The target is a bacterial 2-isopropylmalate synthase, possibly just one domain of it: MTHRFTTTVELNGKTATGLRVPAEVIEAIGVGKKPPVRVTIGGHTYRSTVAVYSGDYMLPLSAINREAARVSAGDVVEVELEHDTAPRTVDVPDVLANALDARPGARAAFDALSYSKQLQRVLSVESAKQDETRQRRIQAIVDELSA

The starting design is a 65-residue helical minibinder: EESFEEFFARDEAEELLEEEYQEAVKRGRPDNLEEFIEKVVEKFKKEYGEEAAKIFKKILYEMFE

Predicted starting complex, target first:
């Protein structure tokens, strides 16, 4: 379901820009106050997450996405929002995936981690130069997520 | 609790992490986590300047904790 509204590109601090989202749009999406969303401005689509500040709803708008959308701070823009039901995930290497699958609940716990925490663990495994180190890191990850 | 600038940095970090990871996989698997992190920080610094990048780097390390 695509939700449309008009807002102003706001500068917050020196460099951070954002979009104010009407509360009725958040209510219409219906998946909480901080939904993950796909945002479309000027035909350009990007992924973000709604933030709450003093009862107001805000979306970050990065410099790269401003450039792609051809917008600047102070502009009045039409925004389309859609609930992002397929958020960012990492490709889990087979050696880690197999170990997670072998322990009840560990894969579900891994999948519940944020993208950054998932990626950190994948990078830890992938950056190991020796198999003994890699296996120790895999075991530590699985033990952490099985406790 | 978190300022909008800090939240902005966290949201941007996930995008930049994904971008850098895809680039690193194309070159072969990443083999140095600190070098990987510094490349992500440089992407942010190029767009937002050195002062903002110091805040971003702090946030990025917190996200890995």
């Amino acid at each position: 379901m695509t939700h449309r509204f008009t807002t102003t590109v706001e500068l917050n601090g020196k460099t951070a820009t954002g979009l104010r989202v009407p509360a009725e749009v958040i209510e219409a999406i219906g998946v909480g106050k901080k939904p993950p969303v796909r945002v479309t401005i000027g035909g350009h689509t990007y992924r973000s997450t709604v933030a709450v500040y003093s009862g107001d709803y805000m979306l970050p708008l990065s410099a790269i996405n401003r450039e792609a959308a051809r917008v600047s701070a102070g502009d009045v823009v039409e925004v389309e929002l859609e609930h992002d039901t397929a958020p960012r995930t990492v490709d889990v290497p087979d050696v880690l995936a197999n170990a997670l699958d072998a322990r009840p609940g560990a894969r579900a716990a891994f999948d519940a981690l944020s993208y950054s925490k998932q990626l950190q663990r994948v990078l830890s495994v992938e950056s190991a130069k020796q198999d003994e180190t890699r296996q120790r890191r895999i075991q530590a990850i699985v033990d952490e997520l099985s406790a | 609790e978190e300022s909008f600038e800090e939240f902005f940095a966290r949201d941007e970090a996930e995008e930049l992490l994904e971008e850098e990871y895809q680039e690193a996989v194309k070159r072969g698997r990443p083999d140095n986590l600190e070098e990987f992190i510094e490349k992500v920080v440089e992407k942010f610094k190029k767009e937002y300047g050195e002062e903002a990048a110091k805040i971003f780097k702090k946030i990025l390390y917190e996200m890995f904790e």

The site has two parts. Target strands carrying Ala16, Tyr53 and Pro60 offer a largely nonpolar surface to the start of the binder's first helix. A target helix running from Tyr115 to Ser127, with the loop residue Arg88 nearby, meets the rest of that helix and later parts of the binder. All structures and binding effects here are computed, and none is measured.

## Mutant 1

The predicted change in binding for Phe8Pro with Tyr21Lys is a large decrease, and no reliable pose emerges. In the starting design, Phe8 lies against target Ala16, Pro60, Leu61 and Ser62, while Tyr21 covers target Leu119 and Leu123 and hydrogen-bonds to Glu126. Losing both rings probably removes much buried surface, and proline may also disrupt the first helix.

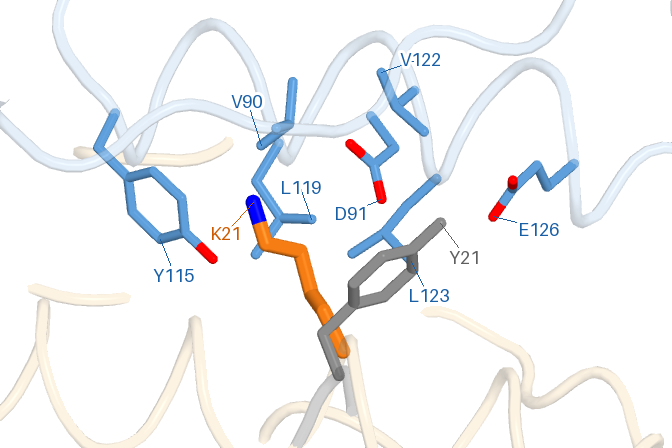
Tyr21Lys is laid onto the earlier pose near target Leu119, Leu123 and Glu126, with the old side chain gray, the new one orange and target residues blue. These views use one predicted model apiece and draw its polar contacts as dashes; a bond that most other predictions lack is treated as absent in the text.

## Mutant 2

If the binder takes on Leu17Met and Pro30Ile, its engagement with the target is expected to improve. Met17 keeps leucine's contacts with target Ser116 and Leu119 and adds Tyr115, plausibly through its longer reach. Loop position 30 shifts from target Leu123 to Glu126. Either mutation could be responsible, and both enter the running best.

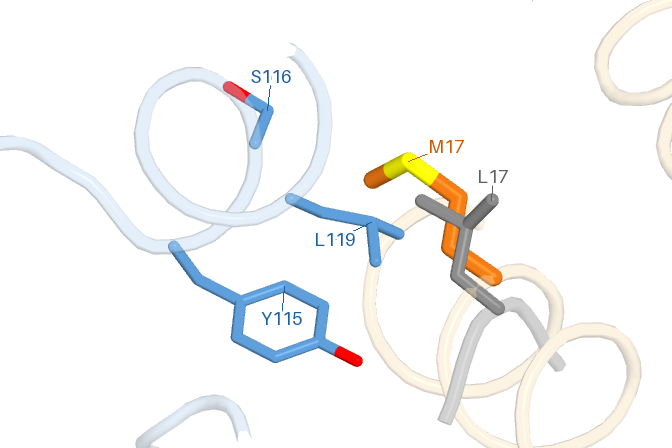
Leu17Met is shown with target Tyr115, Ser116 and Leu119.

## Mutant 3

Glu19Val, Ile30Asn, Tyr48Val and Phe64His leave a much weaker predicted binder that cannot be placed with confidence. Glu19 only grazes the target, but Ile30 meets target Glu126 and Phe64 meets Ser116 and Gln120. Tyr48 rests on target Thr15 and Ala63 and hydrogen-bonds to the Ala63 backbone, a bond valine's side chain cannot make. Several contacts are at risk together, so the cause is unresolved.

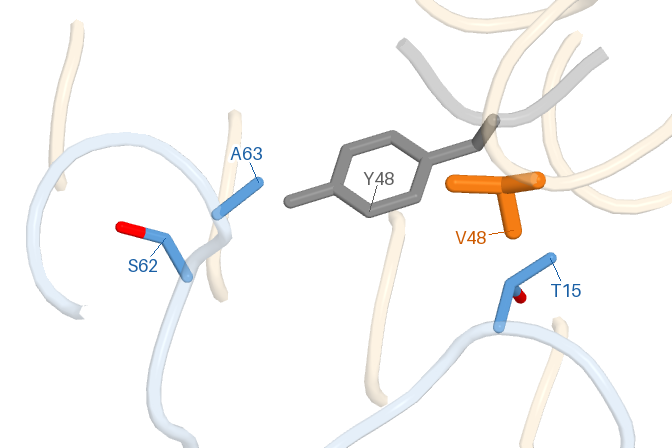
Tyr48Val is laid onto the earlier pose beside target Thr15, Ser62 and Ala63.

## Mutant 4

After Phe7Ile, Asp11His, Phe64Tyr and Glu65Asn, modelled binding improves. Position 7 moves from target Ala51 to Tyr53, and His11 preserves the hydrogen bond to target Ser48 and the contact with Pro60. Tyr64 adds target Leu119 to its Ser116 and Gln120 contacts, while Asn65 loses a backbone bond to target Lys117.

Elsewhere, binder Glu15 gains a salt bridge with target Arg88. That pairing and the broader coverage by Tyr64 may explain the gain. All four mutations join the running best.

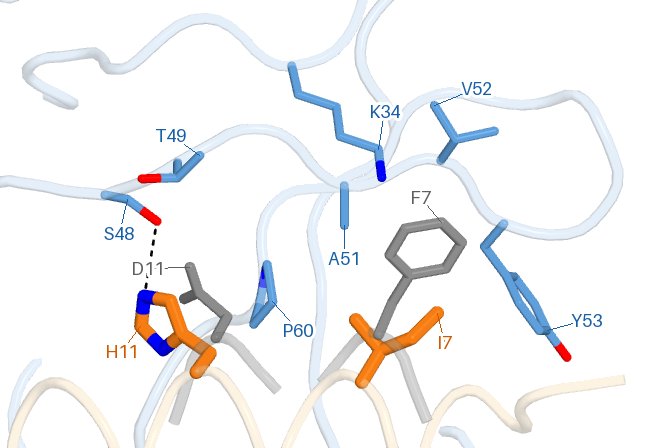
Asp11His and Phe7Ile appear with target Ser48, Ala51, Tyr53 and Pro60.

## Mutant 5

For Glu2Tyr, Asn32Gln, Leu33Val and Met63Val, the computed verdict is a large loss. Positions 2, 32 and 63 are marginal contacts before and after, and Val33 still meets target Leu123. Backbone-mediated hydrogen bonds from binder Tyr21 to target Asp91 and binder Asp31 to target Lys129 disappear, though Tyr21 gains one to target Glu126. These modest changes do not explain so large a drop.

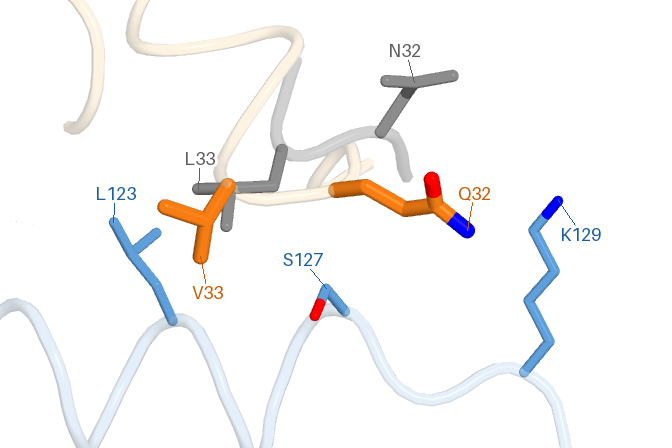
Leu33Val and Asn32Gln are drawn with target Leu123, Ser127 and Lys129.

## Mutant 6

Owing to Glu2Lys, Glu5Met, Leu33Asp and Met63Glu, the complex is predicted to weaken sharply, leaving its arrangement uncertain. Methionine cannot make the hydrogen bond from Glu5 to the backbone of target Gly13. Asp33 puts a charge where leucine met target Leu123, which is probably costly against a hydrocarbon side chain.

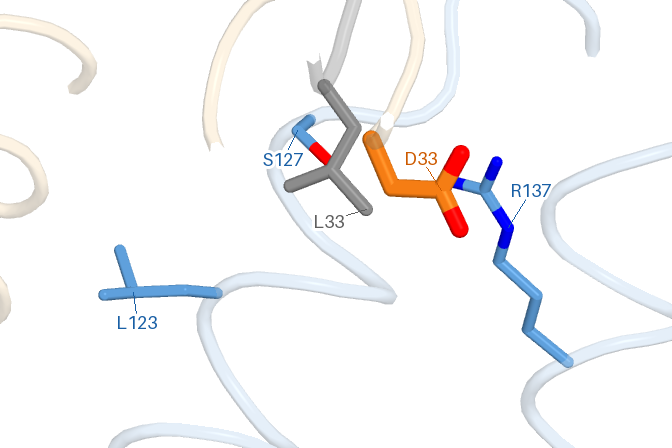
Leu33Asp is shown near target Leu123, Ser127 and Arg137.

## Mutant 7

Glu12Arg, Glu18Arg and Tyr21Phe bring a large decrease in predicted binding. Arg12 still touches target Ser62 and Arg18 still touches target Tyr115, but the salt bridges from binder positions 15 and 18 to target Arg88 both vanish. Added positive charge likely suits that region poorly. Phe21 retains most of tyrosine's packing but, lacking the hydroxyl, loses the bond to the backbone of target Asp91.

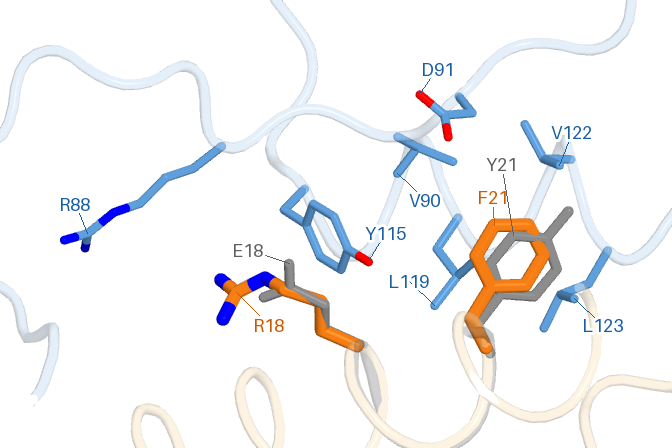
Tyr21Phe and Glu18Arg appear with target Arg88, Asp91, Tyr115 and Leu119.

## Mutant 8

With Glu2Gln and Glu12Arg, engagement is expected to be badly impaired. Position 2 stays peripheral, while Arg12 now only brushes target Ser62 and Ile64. Binder Glu15 again leaves target Arg88, this time bonding to target Ser62 and Asn65. Since that salt bridge disappears in both mutants carrying Arg12, the arginine may be diverting its acidic neighbor, though it is never tested alone.

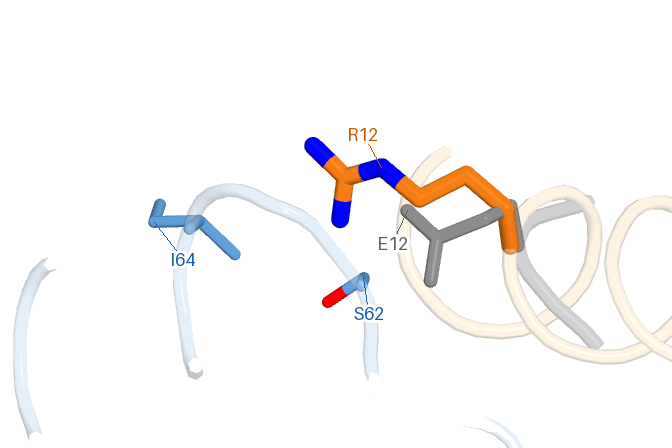
Glu12Arg is shown beside target Ser62 and Ile64.

## Mutant 9

Ile7Val, Glu18Leu, Met63Phe and Tyr64Leu make a far weaker binder in the prediction. Val7 loses target Tyr53, and Leu18 meets target Tyr115 and Leu119 but cannot pair with Arg88. Phe63 settles against target Ser116 and Gln120, while position 64 leaves them for Leu123. The new packing apparently fails to repay the lost contacts and charge pairing.

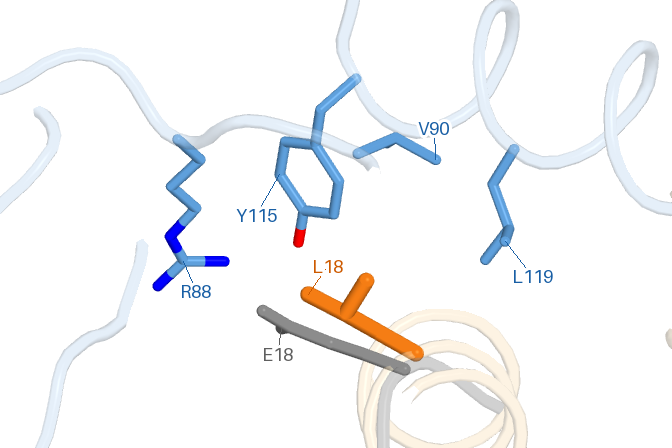
Glu18Leu is drawn with target Arg88, Val90, Tyr115 and Leu119.

## Mutant 10

Following His11Tyr, Tyr21Arg and Gln22Glu, modelled binding deteriorates. Tyr11 trades the hydrogen bond to target Ser48 for one to the Thr49 backbone, and position 22 has no steady contact either way. Arg21 forms a salt bridge with target Glu126 but gives up Val90, Leu119 and Val122. An exposed charge pair may be worth less here than a ring covering nonpolar surface.

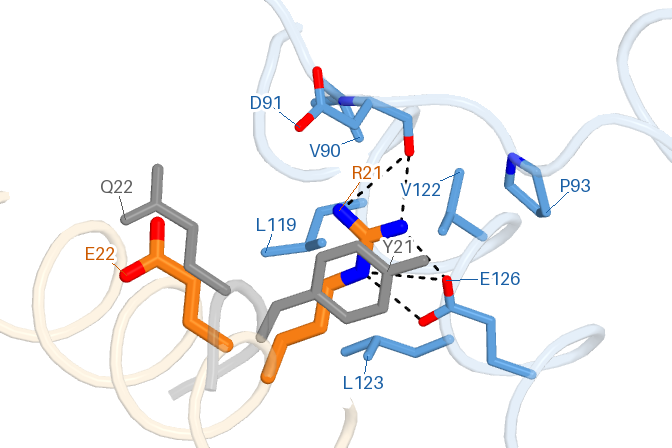
Tyr21Arg and Gln22Glu appear with target Val90, Asp91, Leu119, Val122 and Glu126.

## Mutant 11

Ile7Phe, Phe8Tyr, Glu18Asp and Tyr48Phe come out as a large predicted loss. Several contacts look favorable: Phe7 spans target Ala51 to Tyr53, Tyr8 bonds to target Asn12 while leaving Ser62, and Asp18 keeps the salt bridge to target Arg88. Phe48, however, loses target Thr15 and Ala63, including the backbone hydrogen bond. The missing hydroxyl is a plausible cause, but is not isolated.

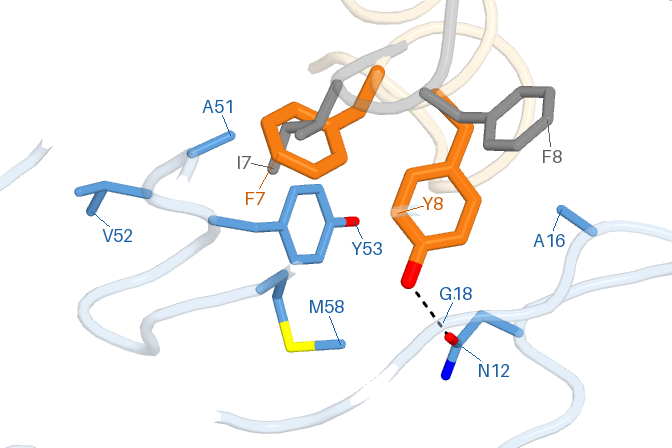
Phe8Tyr and Ile7Phe are shown with target Asn12, Ala16, Ala51 and Tyr53.

## Mutant 12

Through Glu14Asp, Leu33Pro and Phe36Ala, the computed complex strengthens. Asp14 lies against target Arg88 and Tyr115, where glutamate made only glancing contact with Arg88 and Ser116. Pro33 extends leucine's contact with target Leu123 to Gln120 and Ser124, while Ala36 largely withdraws from Leu123.

Proline is often tolerated near the start of a helix, and together with the smaller Ala36 it may let the binder's second helix sit closer. Binder Tyr21 also switches its hydrogen bond from target Asp91 to Glu126. All three mutations pass into the running best.

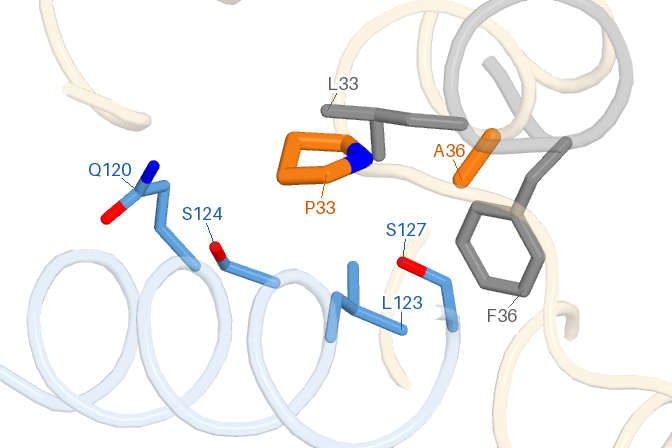
Leu33Pro and Phe36Ala are drawn with target Gln120, Leu123, Ser124 and Ser127.

## Mutant 13

The predicted effect of Phe4Tyr with Glu18Ile is a large decrease in binding, with no dependable pose. Phe4 nestles among target Asn12, Ala16, Thr17, Gly18, Tyr53 and Met58, where an extra hydroxyl may not fit. Ile18 cannot keep the salt bridge to target Arg88. Either could account for the loss.

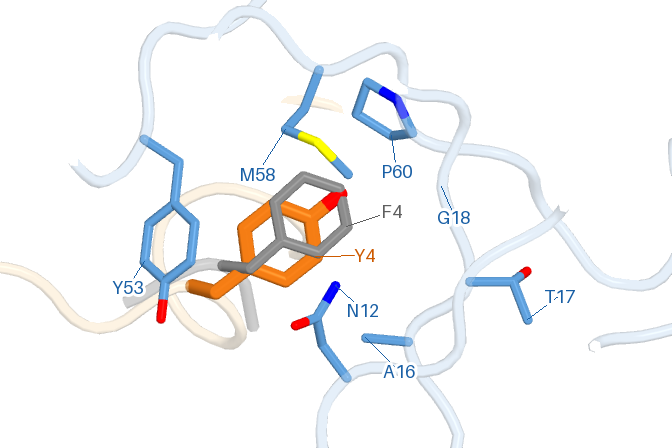
Phe4Tyr is shown among target Asn12, Ala16, Gly18, Tyr53 and Met58.

## Mutant 14

If the binder adopts Phe8Asn, Glu12Gln, Asn32Gln and Ala52Thr, its engagement will likely be impaired, according to the model. Asn8 keeps target Ala16 and Pro60 and bonds to the Thr17 backbone, but no longer reaches Leu61 or Ser62. Gln12 stays on target Ser62, Gln32 meets target Ser127, and Thr52 has no steady contact. Binder Tyr48 also loses its bond to target Ala63, so this side of the interface appears to loosen.

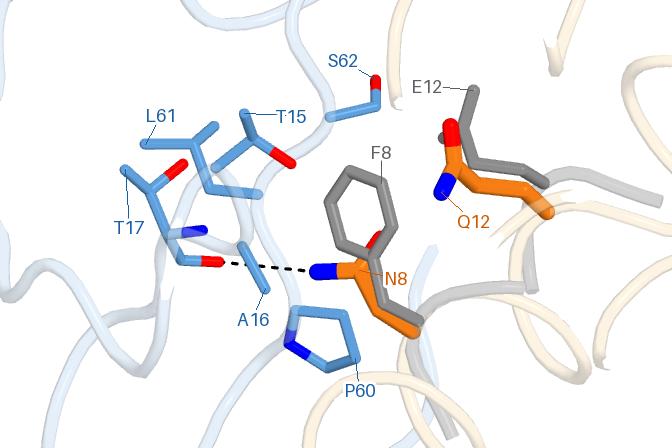
Phe8Asn and Glu12Gln appear with target Ala16, Thr17, Pro60 and Ser62.

## Mutant 15

Glu18Lys and Pro33Leu leave a much weaker predicted binder. Lys18 touches target Tyr115 but loses Arg88, whose charge it now shares. Leu33 only skims target Gln120 and Leu123, where proline sat closely. Leucine served in earlier designs alongside Phe36, so its fit may depend on that neighbor.

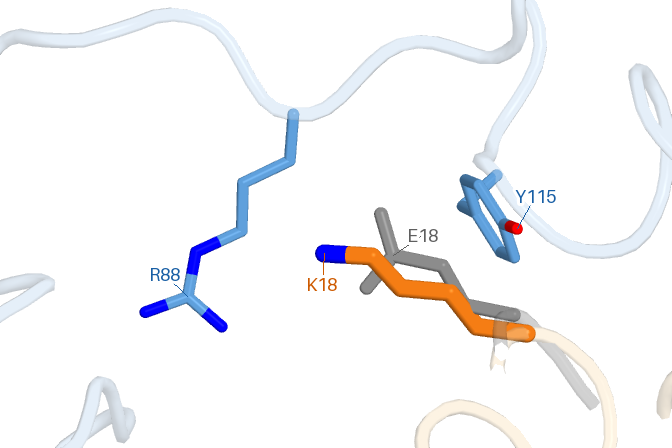
Glu18Lys is drawn with target Arg88 and Tyr115.

## Mutant 16

After Phe4Ile, Phe8Ser and Asp31Val, computed binding deteriorates severely, and the binder finds no convincing placement. Asp31 is peripheral, whereas the two phenylalanines together cover much of the target's strand surface, including Ala16, Tyr53 and Pro60. The smaller replacements probably leave it poorly filled.

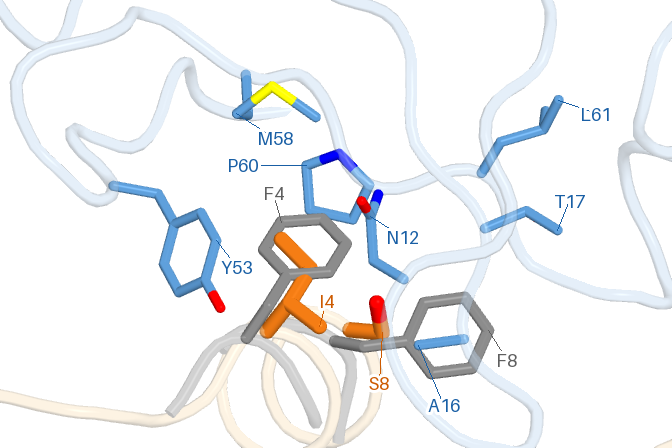
Phe4Ile and Phe8Ser are shown with target Ala16, Tyr53, Met58 and Pro60.

## The final design

The overall best is mutant 12, which includes the mutations of mutants 2 and 4. It is predicted to bind far better than the start, with a confidently modelled interface.

Its sequence is: EESFEEIFARHEADELMEEEYQEAVKRGRIDNPEEAIEKVVEKFKKEYGEEAAKIFKKILYEMYN

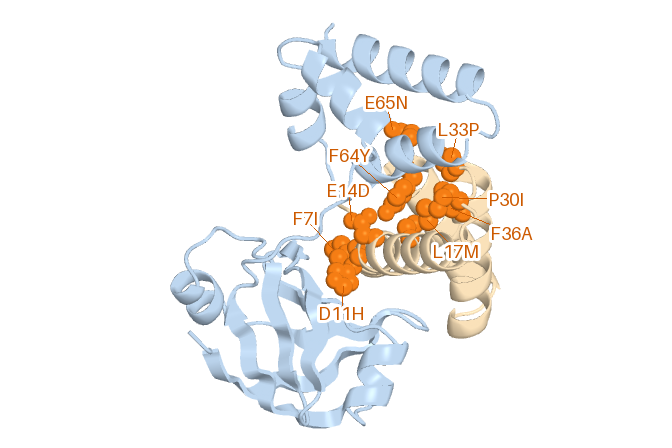
The whole final complex shows the target in pale blue, the binder in pale orange and side chains that differ from the start as orange spheres.

## What this target wants

Every mutant combines mutations, so individual preferences are inferences. On the target's strands, the predictions favor phenylalanine at binder positions 4 and 8, supported by Ile7 and by His11 bonding to target Ser48. They also favor Tyr48, whose hydroxyl can reach the backbone of target Ala63.

Around target Arg88 they favor acidic side chains, as in binder Asp14, Glu15 and Glu18. Along the target helix they favor tyrosine at binder positions 21 and 64, nonpolar Ile30, and compact Pro33 paired with Ala36, which together cover target Leu119, Gln120 and Leu123.

The predictions argue against shrinking or adding polarity to Phe4 and Phe8, and against removing the ring or hydroxyl from Tyr21 or Tyr48. They also disfavor positive charge at binder position 12, basic or nonpolar residues at 18, and an acid at 33.